Designing a minibinder against a DUF3297 family protein

The target is a DUF3297 family protein from Alphaproteobacteria, possibly a single domain of it.

Target sequence: MTSPDIALPDRLSVDPDSPFHDEALLAKGIGIRFNGVEKTNVEEYCLSEGWVRVAAGAAKDRFGKQMTIKLKGKVEAFLKGE

Starting binder, 75 residues: SSSGNKNKDGLESEAEVKEIIEIAKDALKNIKSNKDADEEDIREFKDFLEKFYDIIKENGYKEYADDIEKIMKKL

This is the structural model for those sequences.
């Protein structure tokens, strides 16, 4: 049986403290293209506002939070083949 | 599945520092080539650069601080 169509949300975050976090969806494997280039270090995206937050490696701020860099552009989200 | 939350800066190697600097250089190009970049984007990126600058100096990677300063000066 084919999987149901899953409409990817407008905004999704890997941060479990974010209101945009969805653990079940993230477990399926989410891919992101930014300006046509796949990025593998995306921590959060927003399609309507057109941005991604990419992880700055494993660097964390003084509060232990993952540091990210925000990039504005064309964002596409997709399921990475099962 | 992940466990083992570390309350450190998260930097593990010189190679990681270099990788983050390359990401920052890409972000600089993104801001400078993006006609829709606004003051908030620039301020947020500067805030990142300042925090990262402090982290690399505190963790003994101070020879890369010049790379961060160069990026900040181009903003």
């Amino acid at each position: 049986m084919t999987s149901p169509d899953i409409a990817l949300p407008d905004r999704l975050s890997v941060d479990p403290d974010s209101p945009f976090h969805d653990e079940a969806l993230l477990a399926k494997g989410i891919g992101i293209r930014f300006n046509g280039v796949e990025k593998t270090n995306v921590e959060e995206y927003c399609l309507s506002e057109g941005w991604v937050r990419v992880a700055a490696g494993a660097a964390k701020d003084r509060f232990g939070k993952q540091m990210t860099i925000k990039l504005k552009g064309k964002v596409e989200a997709f399921l990475k083949g099962e | 599945s992940s466990s083992g939350n570390k309350n450190k800066d998260g930097l593990e190697s010189e190679a990681e520092v270099k990788e983050i600097i390359e990401i920052a250089k890409d972000a600089l190009k993104n801001i400078k080539s993006n006609k829709d970049a606004d003051e908030e984007d620039i301020r947020e990126f500067k805030d990142f650069l300042e925090k990262f600058y402090d982290i690399i100096k505190e963790n003994g990677y101070k020879e890369y601080a010049d790379d961060i300063e160069k990026i900040m000066k181009k903003l």

The binder's two helices lie against the target strands carrying R53 and I69 and the loop between them. All structures here are predictions, and every outcome is computed from them rather than measured. Swaps are always in the binder, and each mutant is built on and compared with the current lead, initially the starting design.

Q: Binder I23 rests on target I69, and K51 grazes target M67. What do I23L and K51E do?

A: The mutant ranks better and becomes the current lead. L23 reaches target V54 as well as I69. E51 lies against target D61, R62 and M67, forming a salt bridge and a backbone hydrogen bond with R62. Better hydrophobic fit and complementary charge may both contribute.

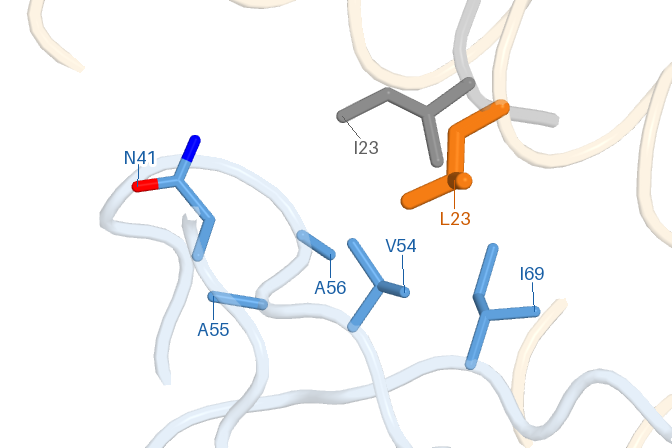
I23L near target V54 and I69, with the old side chain gray, the new one orange and target residues blue. Only one of the repeated predictions is pictured each time, with dashes for its possible hydrogen bonds; only those that persist from model to model count as bonds in the text.

Q: What about E12R, at a loop position clear of the target, with A24V, where alanine skims target I69?

A: The ranking holds about level, and neither swap is kept. R12 stays clear and V24 still only skims I69.

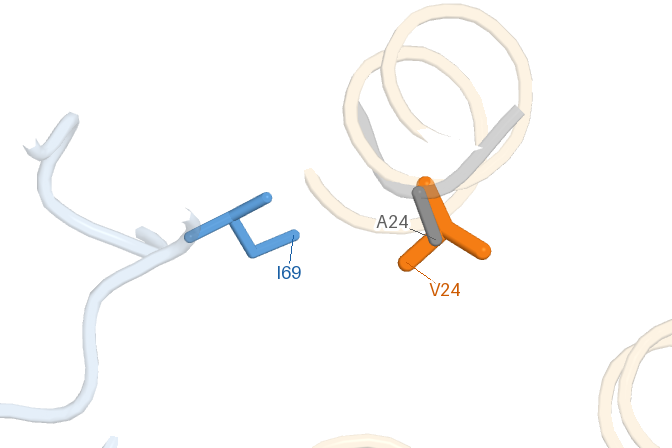
A24V beside target I69.

Q: I20 sits on target A56 and G57, L23 on V54 and I69, D41 pairs with target K70 and K72, and F52 brushes M67. How do I20L, L23H, D41E and F52I fare?

A: They rank far worse. The binder shifts, L20 and I52 meet target I69, and E41 loses the lysines. Polar histidine probably suits the hydrophobic patch poorly.

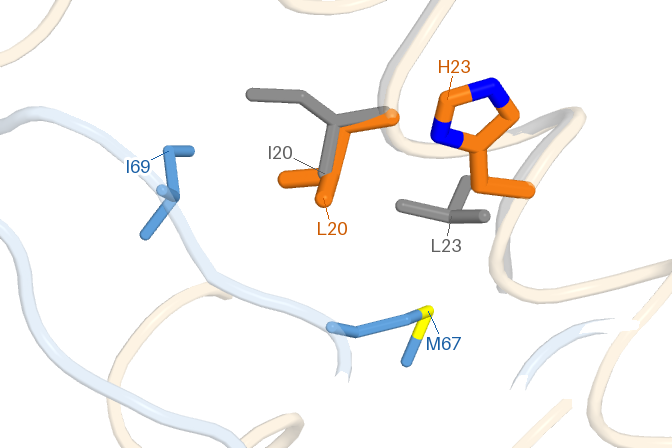
L23H and I20L, with the designs overlaid, near target M67 and I69.

Q: E16 hydrogen-bonds to target A58's backbone, A27 grazes target I69 and L71, N34 grazes K72, and E44 pairs with R53. What follows from E16D, A27E, N34D and E44A?

A: This mutant ranks far worse. No reliable pose emerges, so its contacts cannot be read. Lost polar links or a charge beside hydrophobic residues could be responsible.

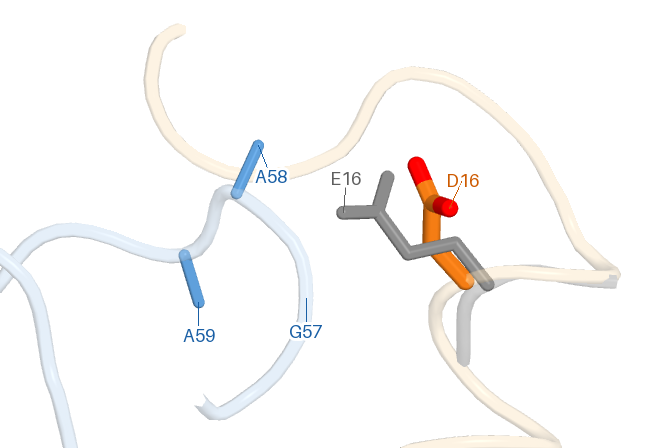
E16D, overlaid on the earlier pose, near target G57, A58 and A59.

Q: L11 brushes target A59, F52 brushes M67, and N30 contacts L71 and hydrogen-bonds to K72's backbone. What happens with L11W, N30V and F52W?

A: The result is far worse. Both tryptophans meet target A59 and V30 meets F34, but valine's side chain cannot hydrogen-bond. Binder D9 and E16 also lose their bonds to the target loop, perhaps through crowding.

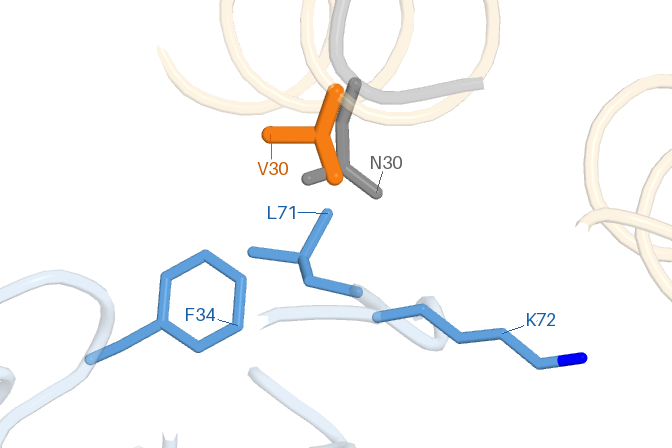
N30V near target F34, L71 and K72.

Q: A27 skims target I69 and L71, K35 is clear of the target, and I55 rests on M67. Do A27G, K35P and I55L matter?

A: The ranking hardly moves, and the current lead stays. G27 and P35 change no contacts, while L55 lightly touches target A59, K60 and M67.

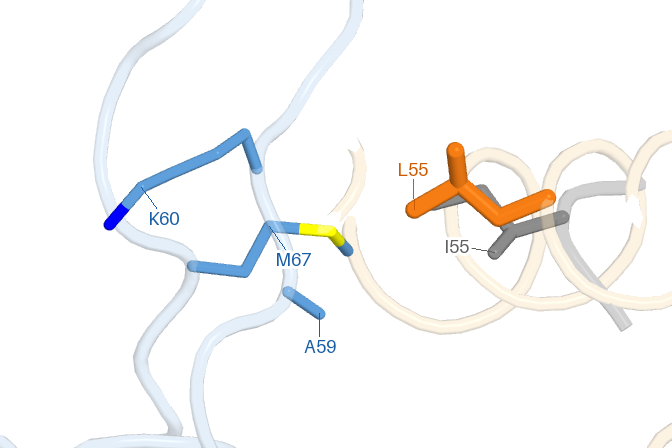
I55L near target A59, K60 and M67.

Q: L23 contacts target V54 and I69, D41 pairs with K70 and K72, and E51 and D54 with R62. How about L23M, D41E, E51M and D54I?

A: Together they rank far worse. M23 keeps its hydrophobic partners and adds target A56, but both salt bridges to R62 and the one to K70 vanish. Lost charge pairing is the likelier cause.

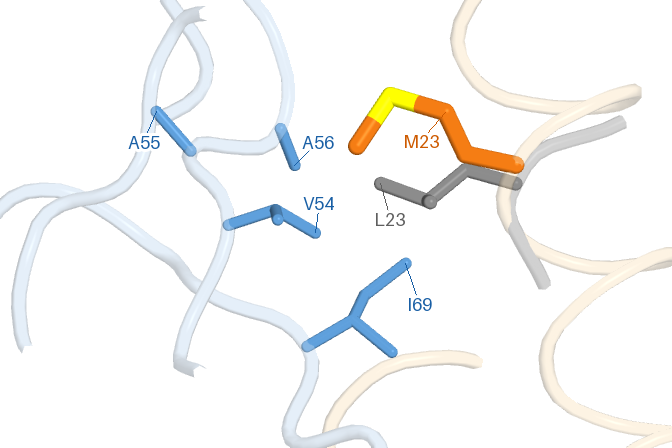
L23M near target V54, A56 and I69.

Q: E16 and N30 bond to the target backbone at A58 and K72, and E44 pairs with target R53. Where do E16Y, N30Q and E44L land?

A: They rank worse, with a shifted pose. Q30 retains its hydrogen bond, but Y16 and L44 only graze their partners, and D41 loses its bridge to target K72. Removing the glutamates probably loosens the hold.

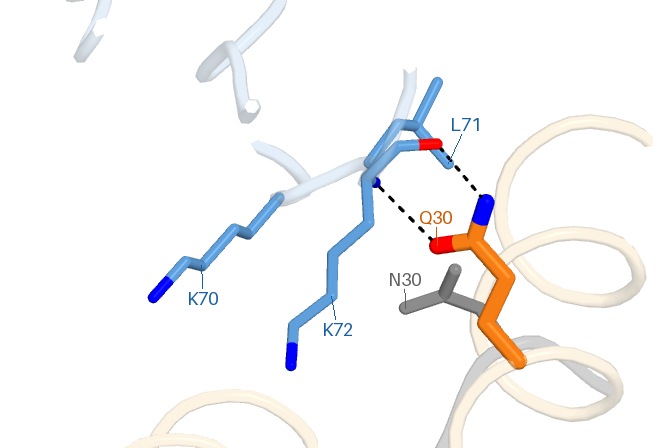
N30Q, with the designs overlaid, near target K70, L71 and K72.

Q: L11 grazes target A59, I20 covers A56 and G57, D54 pairs with R62, and I55 meets M67. What comes of L11E, I20N, D54Q and I55L?

A: The mutant docks differently and ranks far worse. N20 bonds to target A58's backbone while the other swapped residues lose contact. Position 20 may need a hydrophobic side chain to seat the helix.

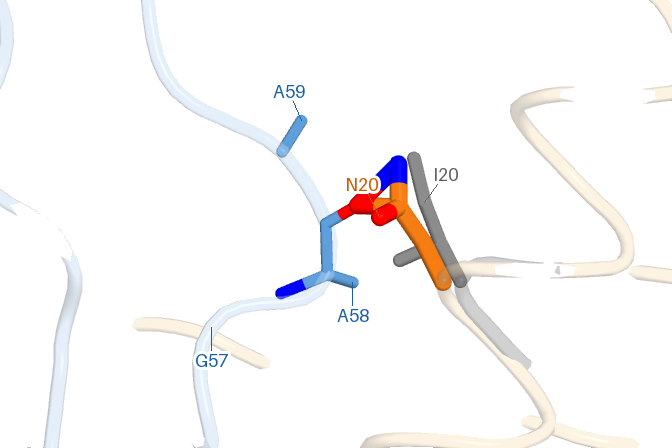
I20N, with the designs overlaid, near target G57, A58 and A59.

Q: E16 bonds to target A58, A27 skims I69 and L71, F48 spans A56 and M67 through I69, and E51 grips R62. What of E16K, A27G, F48Y and E51L?

A: The ranking is far worse. Y48 keeps only target I69, L51 only D61, and K16 loses the hydrogen bond. A27G appeared in a neutral mutant, so the others are likelier causes.

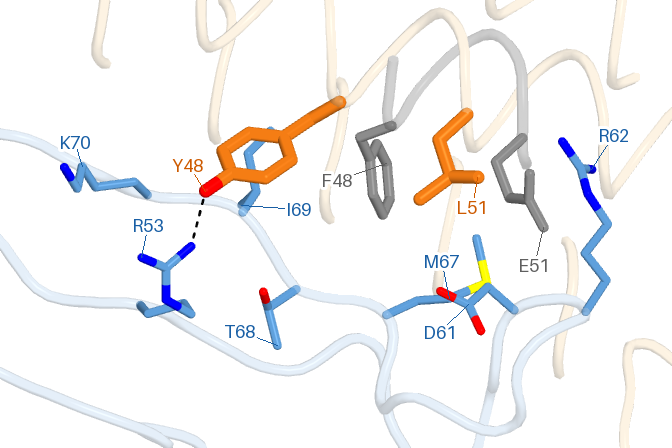
F48Y and E51L near target D61, R62, M67 and I69.

Q: D9 bonds backbone to backbone with target K60, I20 covers A56 and G57, N30 bonds to K72, and E51 to R62. How do D9I, I20T, N30D and E51D compare?

A: They come out far worse. Those bonds disappear, T20 keeps only target A56, and L23 leaves its patch. Aspartate at 51 is probably too short to reach target R62.

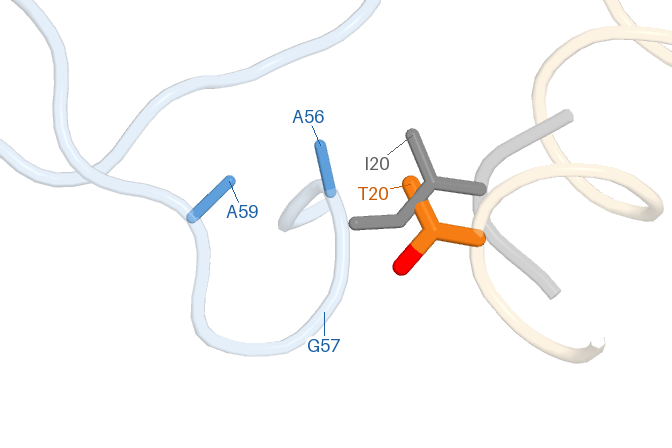
I20T near target A56, G57 and A59.

Q: A27 grazes target I69 and L71, loop residues A37 and D38 make no lasting contact, and I55 rests on M67. What do A27G, A37I, D38T and I55L bring?

A: The mutant ranks better, and all four swaps enter the current lead. I37 lies against target K72, T38 brushes it, and L55 settles on A59. Binder N34 and D36 gain hydrogen bonds to K72, and E44 a bridge to target K70. Since A27G and I55L appeared in a neutral mutant, the loop swaps are the likelier source.

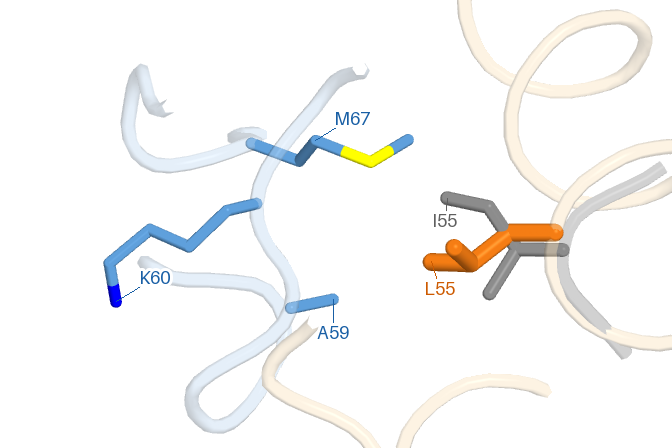
I55L near target A59, K60 and M67.

Q: L11 and F52 lightly touch target A59 and M67, respectively. What is the effect of L11F and F52W?

A: The pair ranks far worse. Both contacts become fuller, but I20 loses target G57 and E51 sits close to like-charged target D61. Added bulk may distort the fit.

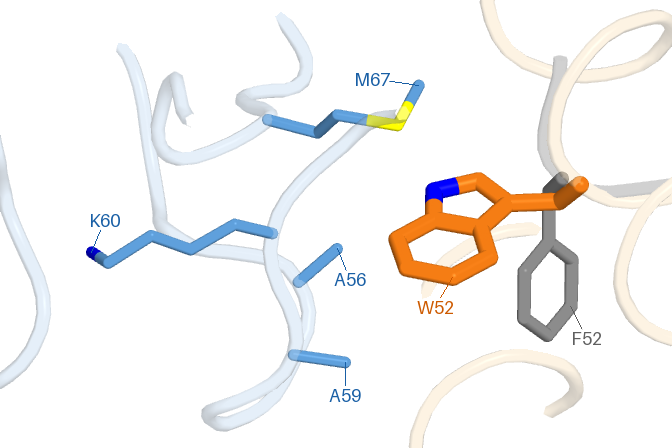
F52W near target A56, A59 and M67.

Q: D26 skims target L71, and E44 pairs with target R53 and K70. How do D26N and E44W do?

A: This one ranks worse. N26 still skims L71, while W44 lies against R53 without either salt bridge, suggesting that charge matters more than bulk here.

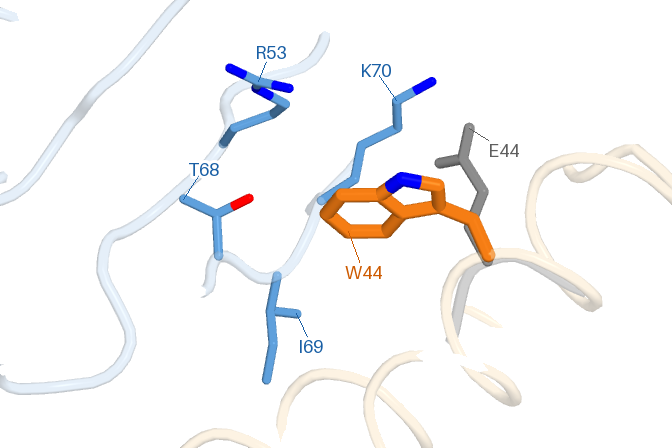
E44W near target R53 and K70.

Q: D9 bonds to target K60, L23 contacts V54, A56 and I69, N34 bonds to K72, and D41 pairs with K70 and K72. What about D9W, L23I, N34A and D41P?

A: Far worse is the verdict. W9 keeps the backbone bond, but I23 retains only target I69, and positions 34, 36 and 41 lose their polar links. Proline may also disrupt the second helix.

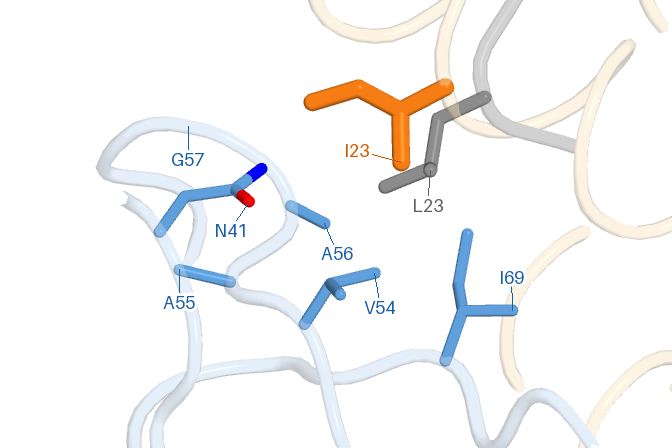
L23I near target V54, A56 and I69.

Q: S3 and G4 are clear of the target, and D26 grazes target L71. What do S3Y, G4P and D26E change?

A: The mutant ranks better and takes over as the current lead. Y3 and P4 stay clear, while E26 bridges to target K39 and rests against L71. Glutamate's extra reach is a plausible explanation, though it is not tested alone.

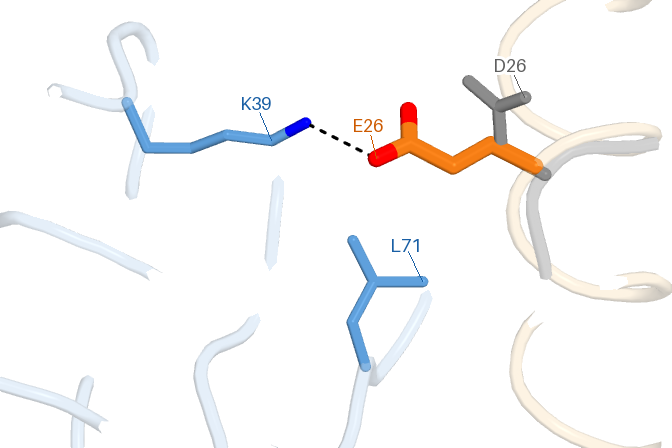
D26E near target K39 and L71.

Q: Binder K25 and Y53 make no lasting target contact. What happens with K25R and Y53R?

A: The ranking is essentially unchanged, so neither is kept. Both arginines stay off the target, though E44 loses its bridge to target K70.

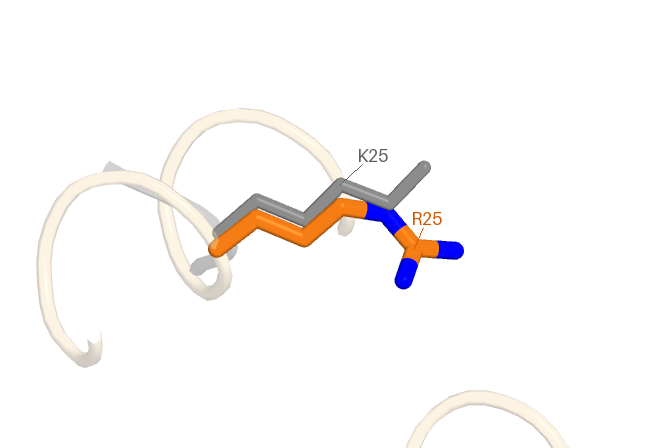
K25R, with no target residue near enough to draw.

Q: E16 bonds to target A58, while L23, F45 and F48 surround target I69. How do E16L, L23F, F45Y and F48V perform?

A: They rank far worse. L16 loses the hydrogen bond, F23 keeps only target A56, Y45 disengages and V48 just grazes T68 and I69. The hydrophobic cluster seems to depend on shape.

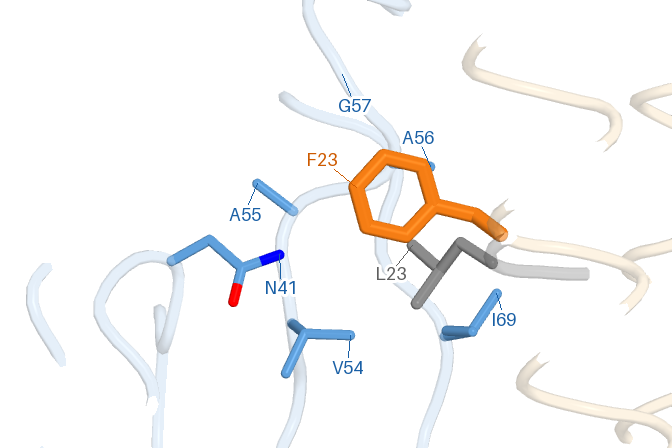
L23F near target V54, A56 and I69.

Q: L23 contacts target V54, A56 and I69, and L55 rests on target A59. Where do L23V and L55D leave the design?

A: It ranks worse. V23 reaches only I69, D55 brushes target K60 and M67, and E16 and I20 lose contacts with the target loop. Shorter reach and lost hydrophobic contact may both contribute.

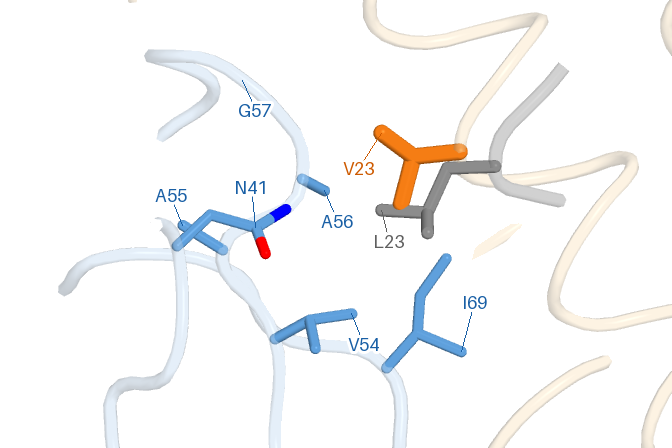
L23V near target V54, A56 and I69.

The best design overall carries S3Y, G4P, I23L, D26E, A27G, A37I, D38T, K51E and I55L. It ranks far better than the start, with a confidently predicted interface.

Final sequence: SSYPNKNKDGLESEAEVKEIIELAKEGLKNIKSNKDITEEDIREFKDFLEEFYDLIKENGYKEYADDIEKIMKKL

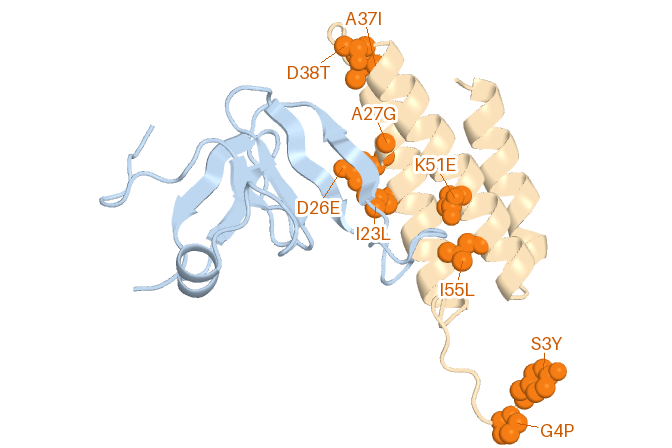
The final complex, with the target pale blue, the binder pale orange and side chains that differ from the start as orange spheres.

The predictions favor a hydrophobic center, with binder I20, L23, F45 and F48 covering target V54, A56, G57, M67 and I69, and L55 on A59. Around it they favor acids with enough reach: binder E26 for target K39, D41 for K70 and K72, E44 for R53 and K70, and E51 for R62. Binder E16, N30 and N34 supply hydrogen bonds to the target backbone, while D36 and I37 help hold target K72.

Because swaps come in groups, individual effects remain inferences. With that caveat, the predictions argue against replacing leucine at 23, polar residues at 20, removing the acids at 41, 44 or 51, and combining an aromatic at 11 with tryptophan at 52.